A phenylalanine at the start of a helix marked out the binding site on the target, a BON domain protein from Urbifossiella limnaea. The starting design was a helical minibinder of 92 residues. All structures and outcomes below were computed, so they are plausible predictions that no experiment has checked.

Target sequence, possibly one domain of the protein: MTGTAGVRTMNDCSVIVDLQPAVTAARQALAQTSYGWLQRVEVVLEAGRLVLRGEVPSFYLKQLAQVAVLALPDVPGLRNELRVTSGV

Starting binder: SQEEEEEEEEEARRRRSRYFRRYLEANLELLREFLEEEGGIPPELKEEIKELMAAMEALMKRFSPSTAEAVLRIQEKILRLFQKIDEARRRR

Predicted starting complex, target first:
Amino acid sequence: MTGTAGVRTMNDCSVIVDLQPAVTAARQALAQTSYGWLQRVEVVLEAGRLVLRGEVPSFYLKQLAQVAVLALPDVPGLRNELRVTSGV
Amino acid sequence: SQEEEEEEEEEARRRRSRYFRRYLEANLELLREFLEEEGGIPPELKEEIKELMAAMEALMKRFSPSTAEAVLRIQEKILRLFQKIDEARRRR
């Protein structure tokens, strides 16, 4: 009858939480651009770096995405994995 | 006060310096991957990319706050290069 709350919150989340604000800030910076393509860019954490994934129609937009994120004050590192789909 | 303004200005310079260094690193990596994977780009553009990468690598090796104008010039060249790439790809 008792609900099982066997999943404890592990008290070792201090390292994980330290980088989540950087992901949120990067997503917000991309969303504040006027380009819908950049608002659809996926931001993830891999090996302590921010990684940009998705598709953009130009190399200019690929560069703009990383400029927007690099301007943030506490970027842990950045890898730009956006694919350019400009019809070639 | 003037002391507070000078401290804020120096901090801004340090942040800009760190930004430009990371900017160069990110774009070097991007261009390197582009050259390895892209076929069919015009040979003149390919040479332009390689020349810009060499200049970026030299700046990375000797990066200092006194090279800020050189970094801005590289930034303009990178922007123009991506515009050329995009124009070439749009022509098919």

Target Phe59 was surrounded by binder Phe34 from helix 1 and Phe82, Ile85, Asp86 and Arg89 from helix 3. Along binder helix 1, Leu30 met target Lys62, Tyr23 and Asn27 hydrogen-bonded to target Gln63 and Gln66 respectively, Tyr19 lay against target Leu70 and Ala71, and Arg22 bonded to the backbone of target Val75.

## Trial 1: N27F/E29F/I85V

N27F/E29F/I85V was expected to hurt badly relative to the starting design. The variant had no reliable placement on the target. Binder Phe27 could not replace the hydrogen bond to target Gln66, Phe29 removed a charge near target Arg79, and Val85 offered target Phe59 a shorter side chain. Any of these may have contributed.

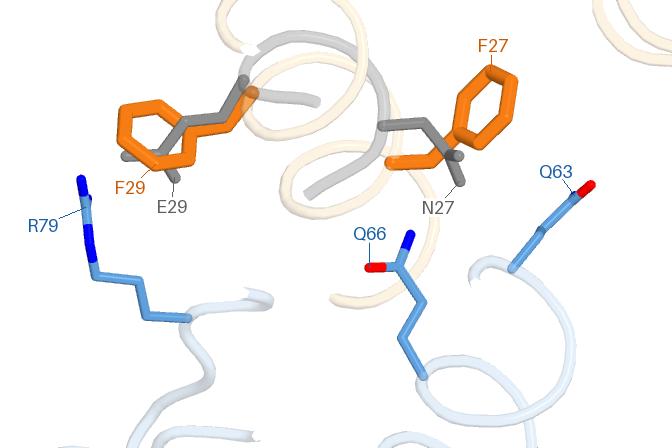
N27F/E29F laid onto the earlier pose, with old side chains gray, new ones orange and target Gln63, Gln66 and Arg79 blue. In every panel, a dashed line is a polar contact in that particular model; the discussion ignores those that don't recur across predictions.

## Trial 2: L30V/D86E/A88E

The swaps L30V/D86E/A88E were predicted to hurt greatly, leaving no trustworthy complex. Binder Asp86 had hydrogen-bonded to the backbone of target Phe59 and Tyr60, a geometry that the longer glutamate might miss. On the binder, Val30 also shortened the side chain facing target Lys62, while Ala88 had made no lasting contact.

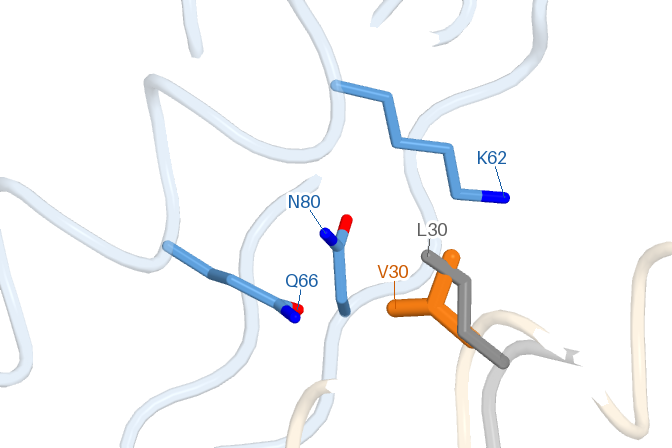
L30V overlaid on the earlier pose beside target Lys62, Gln66 and Asn80.

## Trial 3: F34L/I78L/D86N

Although chemically conservative, F34L/I78L/D86N was expected to hurt severely. No dependable pose emerged. Binder Phe34 had rested on target Phe59, and Ile78 had grazed target Gln63. Binder Asn86 kept the size of aspartate but lost its negative charge, which generally suits the free backbone NH groups at the start of a helix.

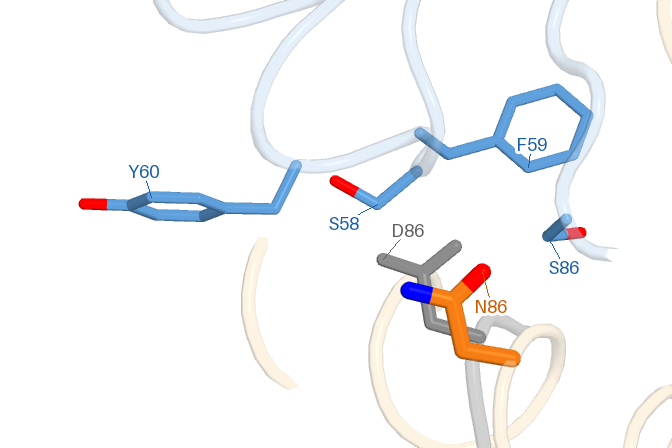
D86N laid onto the earlier pose with target Ser58, Phe59, Tyr60 and Ser86.

## Trial 4: E33S/E38Q/I78W

The prediction for E33S/E38Q/I78W was that it would hurt heavily, and its placement was uncertain. Binder Glu33 and Ile78 had only brushed target Asn80 and Gln63 respectively, and loop residue Glu38 had no stable partner. With so little contact to lose, crowding by the bulky tryptophan was one possible cause.

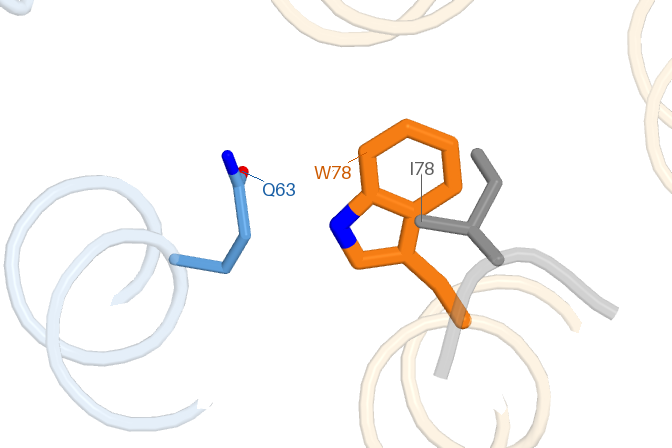
I78W beside target Gln63.

## Trial 5: L30Q/S64G/R89L

L30Q/S64G/R89L was expected to help greatly and became the best design so far. Where binder Leu30 had pressed on target Lys62, Gln30 lightly touched target Lys62, Gln63, Gln66 and Asn80, a polar patch plausibly better matched by an amide. Binder Leu89 kept the contact with target Phe59, now through a wholly nonpolar side chain. Binder loop position 64 made no persistent contact before or after.

Elsewhere, binder Tyr23 and Ala26 gained packing against target Leu70, and Asn27 added a hydrogen bond to target Gln63. Binder Tyr19, Tyr23 and Ile85 stopped packing against target Leu70, Val67 and Phe59 respectively. No single swap could be credited, and all three were carried forward.

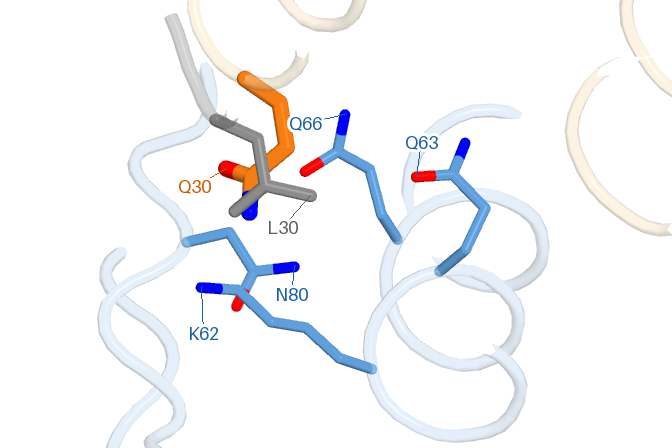
L30Q among target Lys62, Gln63, Gln66 and Asn80.

## Trial 6: Y19I/Q30F/Q75E

Against this new best, Y19I/Q30F/Q75E was expected to hurt substantially. Binder Phe30 lay against target Lys62, putting a nonpolar ring where glutamine may have suited the polar surroundings. Binder Ile19 lost the tyrosine's faint contact with target Leu70 and Ala71. Binder Glu75 still met target Val67, but brought a charge to that nonpolar surface.

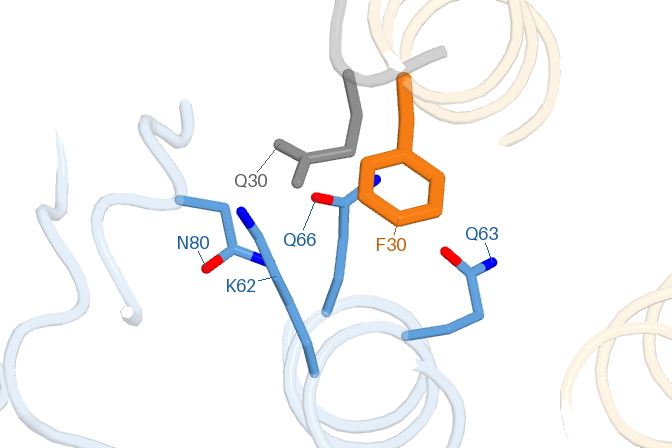
Q30F with target Lys62, Gln63, Gln66 and Asn80.

## Trial 7: E29H/Q30Y/E38Y

Introducing rings through E29H/Q30Y/E38Y was predicted to hurt badly. Binder His29 lost the salt bridge that Glu29 had made with target Arg79. Binder Tyr30 traded light contact across the polar patch for packing against target Lys62, while Tyr38 preserved the contact with target Phe59. The missing charge pair and the bulk at position 30 were both plausible causes.

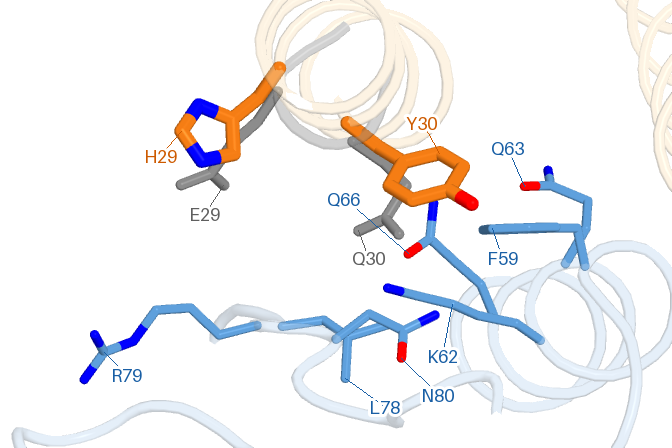
Q30Y/E29H with target Phe59, Lys62, Gln63, Gln66, Leu78, Arg79 and Asn80.

## Trial 8: E33G/L89I

The pair E33G/L89I was expected to hurt a great deal. Locally little changed: binder position 33 still lacked a regular partner, and Ile89 still met target Phe59. However, binder Arg22, Ala26 and Glu38 lost their contacts with target Val75, Leu70 and Phe59 respectively, although Tyr19 gained packing against target Leu70. Glycine and isoleucine favor helices less than the residues they replaced, which may have unsettled the binding face.

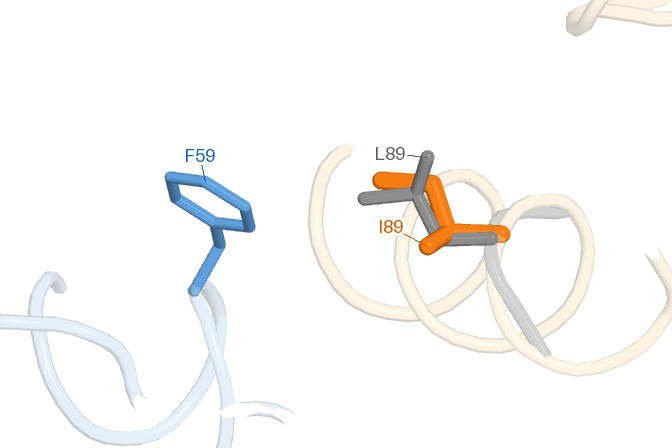
L89I next to target Phe59.

## Trial 9: Q30R/L79V

Together, Q30R/L79V was expected to hurt severely, and no convincing complex resulted. Binder Leu79 on helix 3 had nestled against target Tyr60, Gln63 and Leu64, a surface that valine may be too short to cover. Binder Arg30 would also have brought a positive charge close to target Lys62.

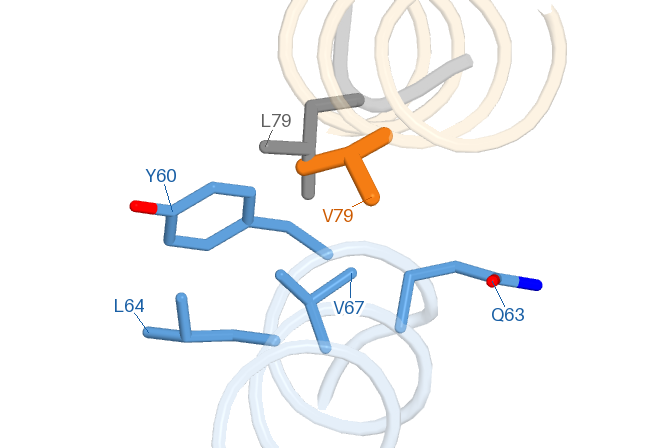
L79V facing target Tyr60, Gln63, Leu64 and Val67.

## Trial 10: Y19F/D86V

Y19F/D86V was predicted to hurt by a wide margin. The binder could not be placed with confidence. Its Tyr19 had only skimmed target Leu70 and Ala71, so the likelier problem was its Val86, whose side chain could not accept hydrogen bonds from the backbone of target Phe59 and Tyr60.

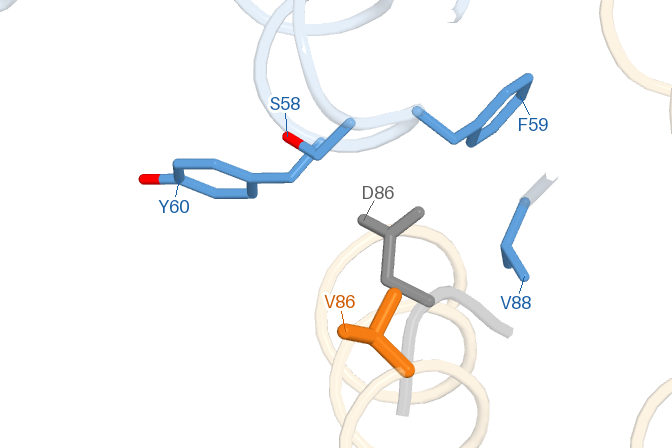
D86V with target Ser58, Phe59, Tyr60 and Val88.

## Trial 11: E29H/E38Q/D86E

For E29H/E38Q/D86E, the expectation was that it would hurt greatly. Binder Glu86 only grazed target Ser58 and Phe59 and made none of the aspartate's backbone hydrogen bonds, suggesting that length mattered as well as charge. Binder His29 gave up the salt bridge to target Arg79, and Gln38 and Leu89 no longer packed against target Phe59. Binder Ala26 and Gln75 also lost their packing with target Leu70 and Val67.

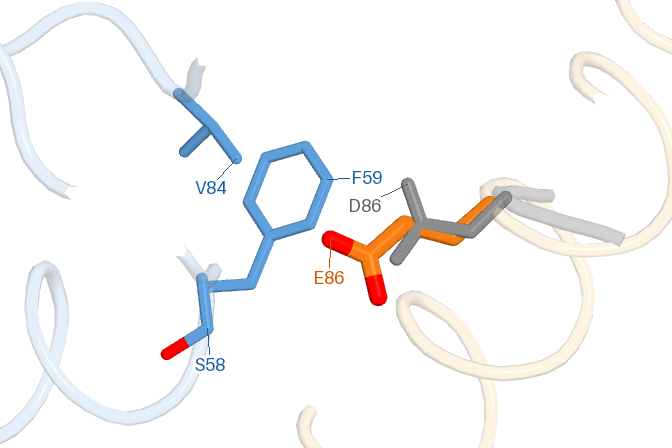
D86E near target Ser58, Phe59 and Val84, with the old binder laid onto the new pose.

## Trial 12: E33I/I78K/L79F

The combination E33I/I78K/L79F was expected to hurt heavily and gave no reliable pose. Binder Ile78 and Leu79 had both fitted against target Gln63, with Leu79 also reaching target Tyr60 and Leu64. A charged lysine beside a larger, rigid ring may have spoiled that fit. Binder Glu33 had no consistent contact to lose.

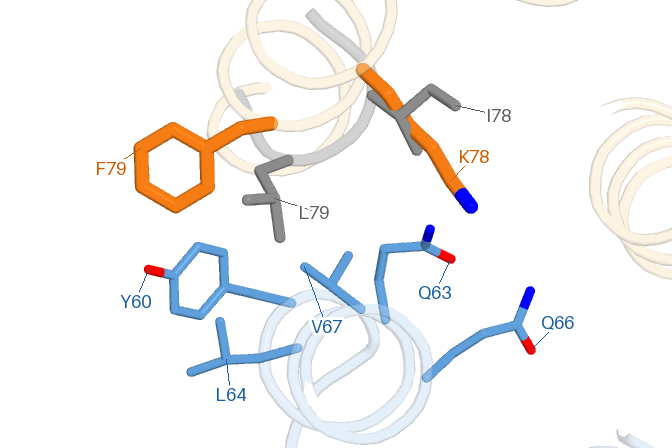
L79F/I78K overlaid on the earlier pose with target Tyr60, Gln63, Leu64, Gln66 and Val67.

## Trial 13: Y23A/E29Q/E38L

Y23A/E29Q/E38L was expected to hurt badly, and the binder shifted on the target. Binder Tyr23 had rested on target Leu70, whereas Ala23 merely brushed target Leu70, Gly77 and Leu78. Neutral binder Gln29 lost the salt bridge to target Arg79, while Leu38 stayed against target Phe59. Losing both nonpolar bulk and a charge pair may have let helix 1 slide.

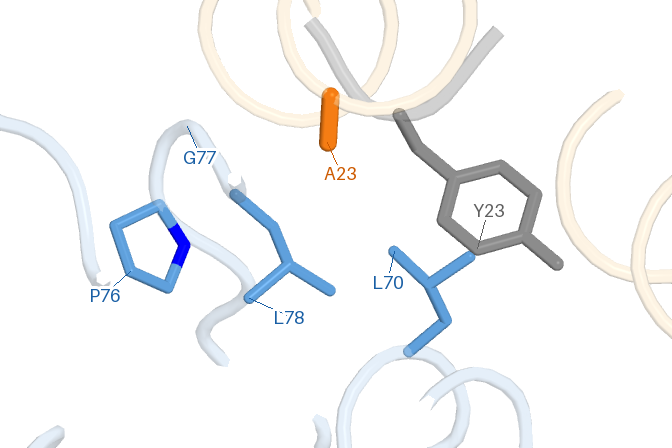
Y23A near target Leu70, Pro76, Gly77 and Leu78, with the old binder laid onto the new pose.

## Trial 14: Y23I/R90A

The swaps Y23I/R90A were expected to help, and both were carried forward in the new best design so far. Binder Ile23 kept the packing against target Leu70 with a more compact side chain. Binder Tyr19 now hydrogen-bonded to the backbone of target Leu70 and Ala71, and Leu79 reached target Val67. Isoleucine may have allowed a closer fit while supplying bulk that alanine lacked. Binder position 90 had no stable contact either way, but a contribution from Ala90 could not be excluded.

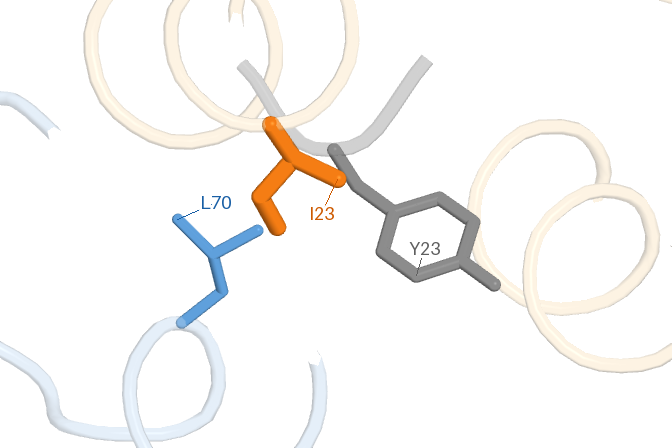
Y23I beside target Leu70.

## Trial 15: F34L/F82H

F34L/F82H was expected to make little difference and was not adopted. Binder Leu34 still met target Phe59, and His82 kept the contacts with target Phe59 and Gln63. Binder Ile85 gained packing against target Phe59 as Leu79 lost it with target Val67. Phenylalanine thus seemed dispensable at both positions, which pointed suspicion in trial 3 toward the other swaps, though the background differed.

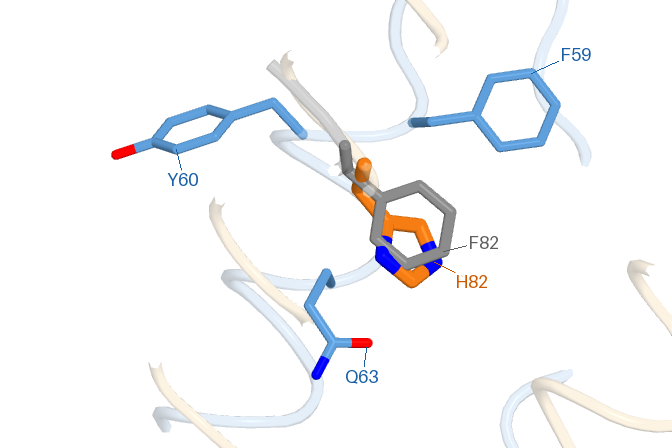
F82H with target Phe59, Tyr60 and Gln63.

## Trial 16: N27L/M56F

Making N27L/M56F was predicted to hurt severely. Binder Asn27 had hydrogen-bonded to target Gln63 and Gln66, and leucine, similar in size but lacking the amide, hardly touched them. That loss offered the most direct explanation, although binder Phe56 on helix 2, with no regular target contact, could have acted through the fold.

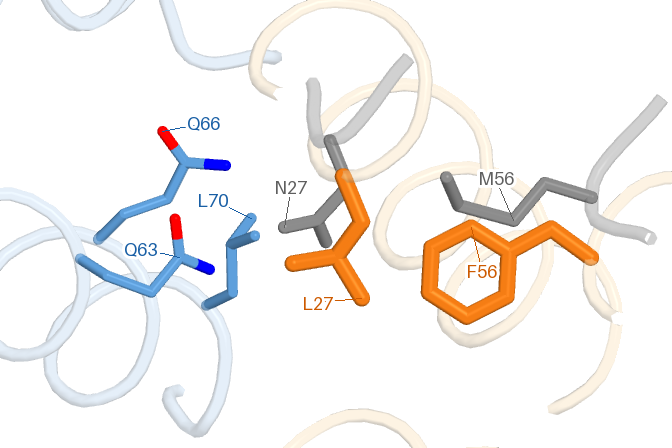
N27L/M56F shown with target Gln63, Gln66 and Leu70.

## Trial 17: M56F/A70E/L72R

M56F/A70E/L72R was expected to hurt. None of these positions on binder helices 2 and 3 engaged the target consistently before or after, so the contacts did not explain the result. It left open whether M56F shared the blame in trial 16.

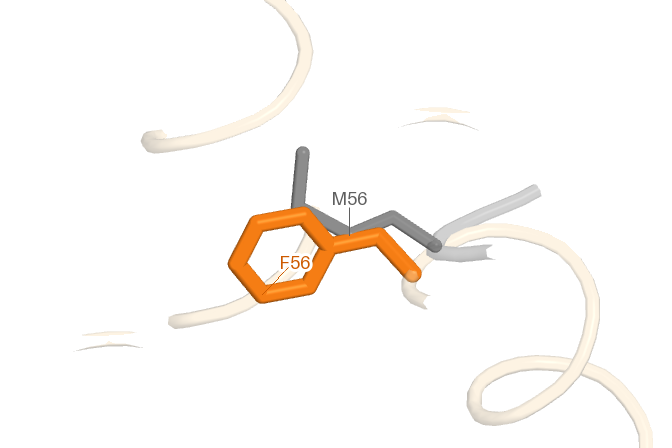
M56F, with no target residue near enough to be drawn.

## Trial 18: Y19R/N27L/P43E

The prediction for Y19R/N27L/P43E was that it would hurt. Binder Arg19 moved the backbone hydrogen bonds from target Leu70 and Ala71 to Ala71 and Leu72, and lay against target Pro73. Binder Leu27 found target Leu70 but again forfeited the bonds to target Gln63 and Gln66, a loss the new contacts apparently did not offset. Binder position 43 on helix 2 remained without a steady partner.

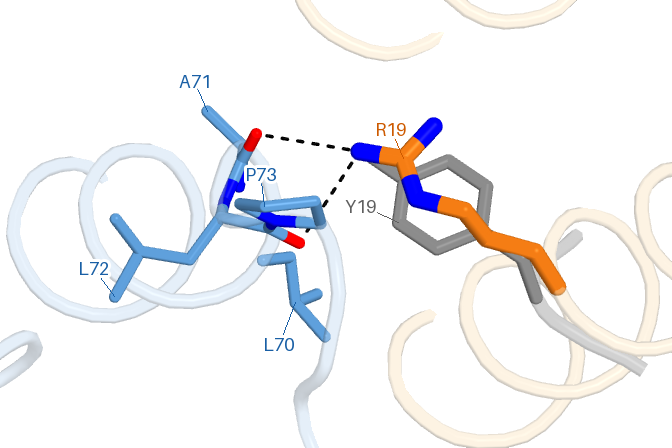
Y19R with target Leu70, Ala71, Leu72 and Pro73.

## Trial 19: E29N/F34K

Compared with the best design so far, E29N/F34K was expected to hurt. Binder Asn29 lost the glutamate's salt bridges to target Arg49 and Arg79, while Lys34 still lay against target Phe59. Binder Glu33 switched its salt bridge from target Arg79 to Lys62, and Gln30 gained contact with target Asn80. Poorer charge pairing with the arginines was a likely cause, though neither swap was tried alone.

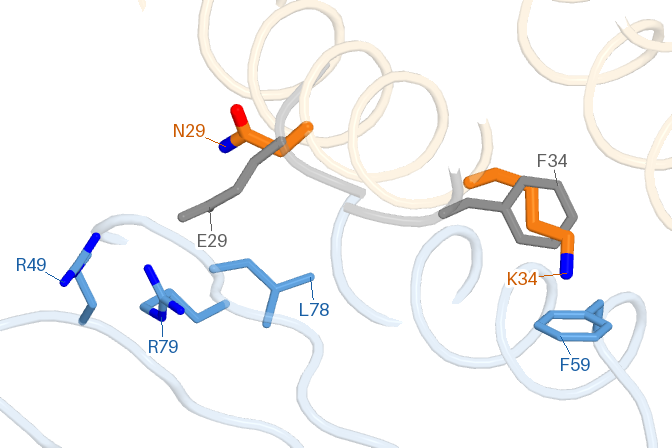
E29N/F34K with target Arg49, Phe59, Leu78 and Arg79.

## What the predictions favor

The best design overall came from trial 14 and carried Y23I/L30Q/S64G/R89L/R90A. Together these swaps were expected to help greatly relative to the start, and the interface was predicted with confidence.

Final binder: SQEEEEEEEEEARRRRSRYFRRILEANLEQLREFLEEEGGIPPELKEEIKELMAAMEALMKRFGPSTAEAVLRIQEKILRLFQKIDEALARR

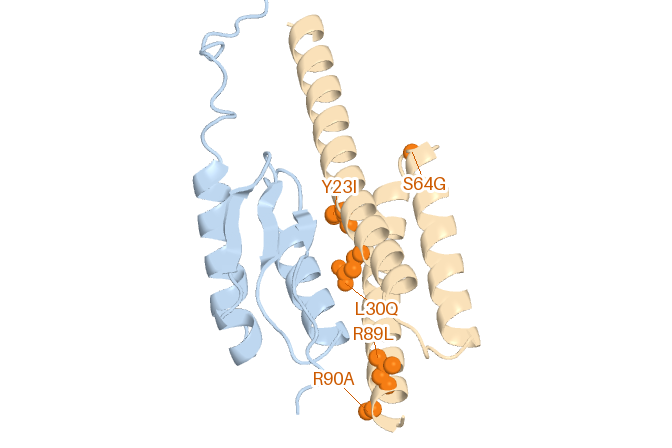
The final complex, with the target pale blue, the binder pale orange and side chains that differ from the start as orange spheres.

Because swaps always came in groups, preferences at single positions are inferences. At the start of the target helix, the predictions favor binder Asp86 bonding to the backbone of target Phe59 and Tyr60; every variant with glutamate, asparagine or valine there fared far worse. They favor enclosing target Phe59 with binder positions 34, 38, 82 and 89, with leucine at 89 and some latitude at 34 and 82. Nearby, binder Ile78 and Leu79 supply medium-sized aliphatic packing against the target helix.

Along binder helix 1, the favored pattern is Tyr19 and Arg22 for hydrogen bonds to the target backbone, Ile23 and Ala26 against target Leu70, the amides Asn27 and Gln30 facing target Lys62, Gln63 and Gln66, and Glu29, supported by Glu33, opposite the target arginines. On the binder, the predictions argue against nonpolar residues at 27, aromatic or positive ones at 30, losing the charge at 29, trimming position 23 to alanine, and placing glycine in the helix at 33.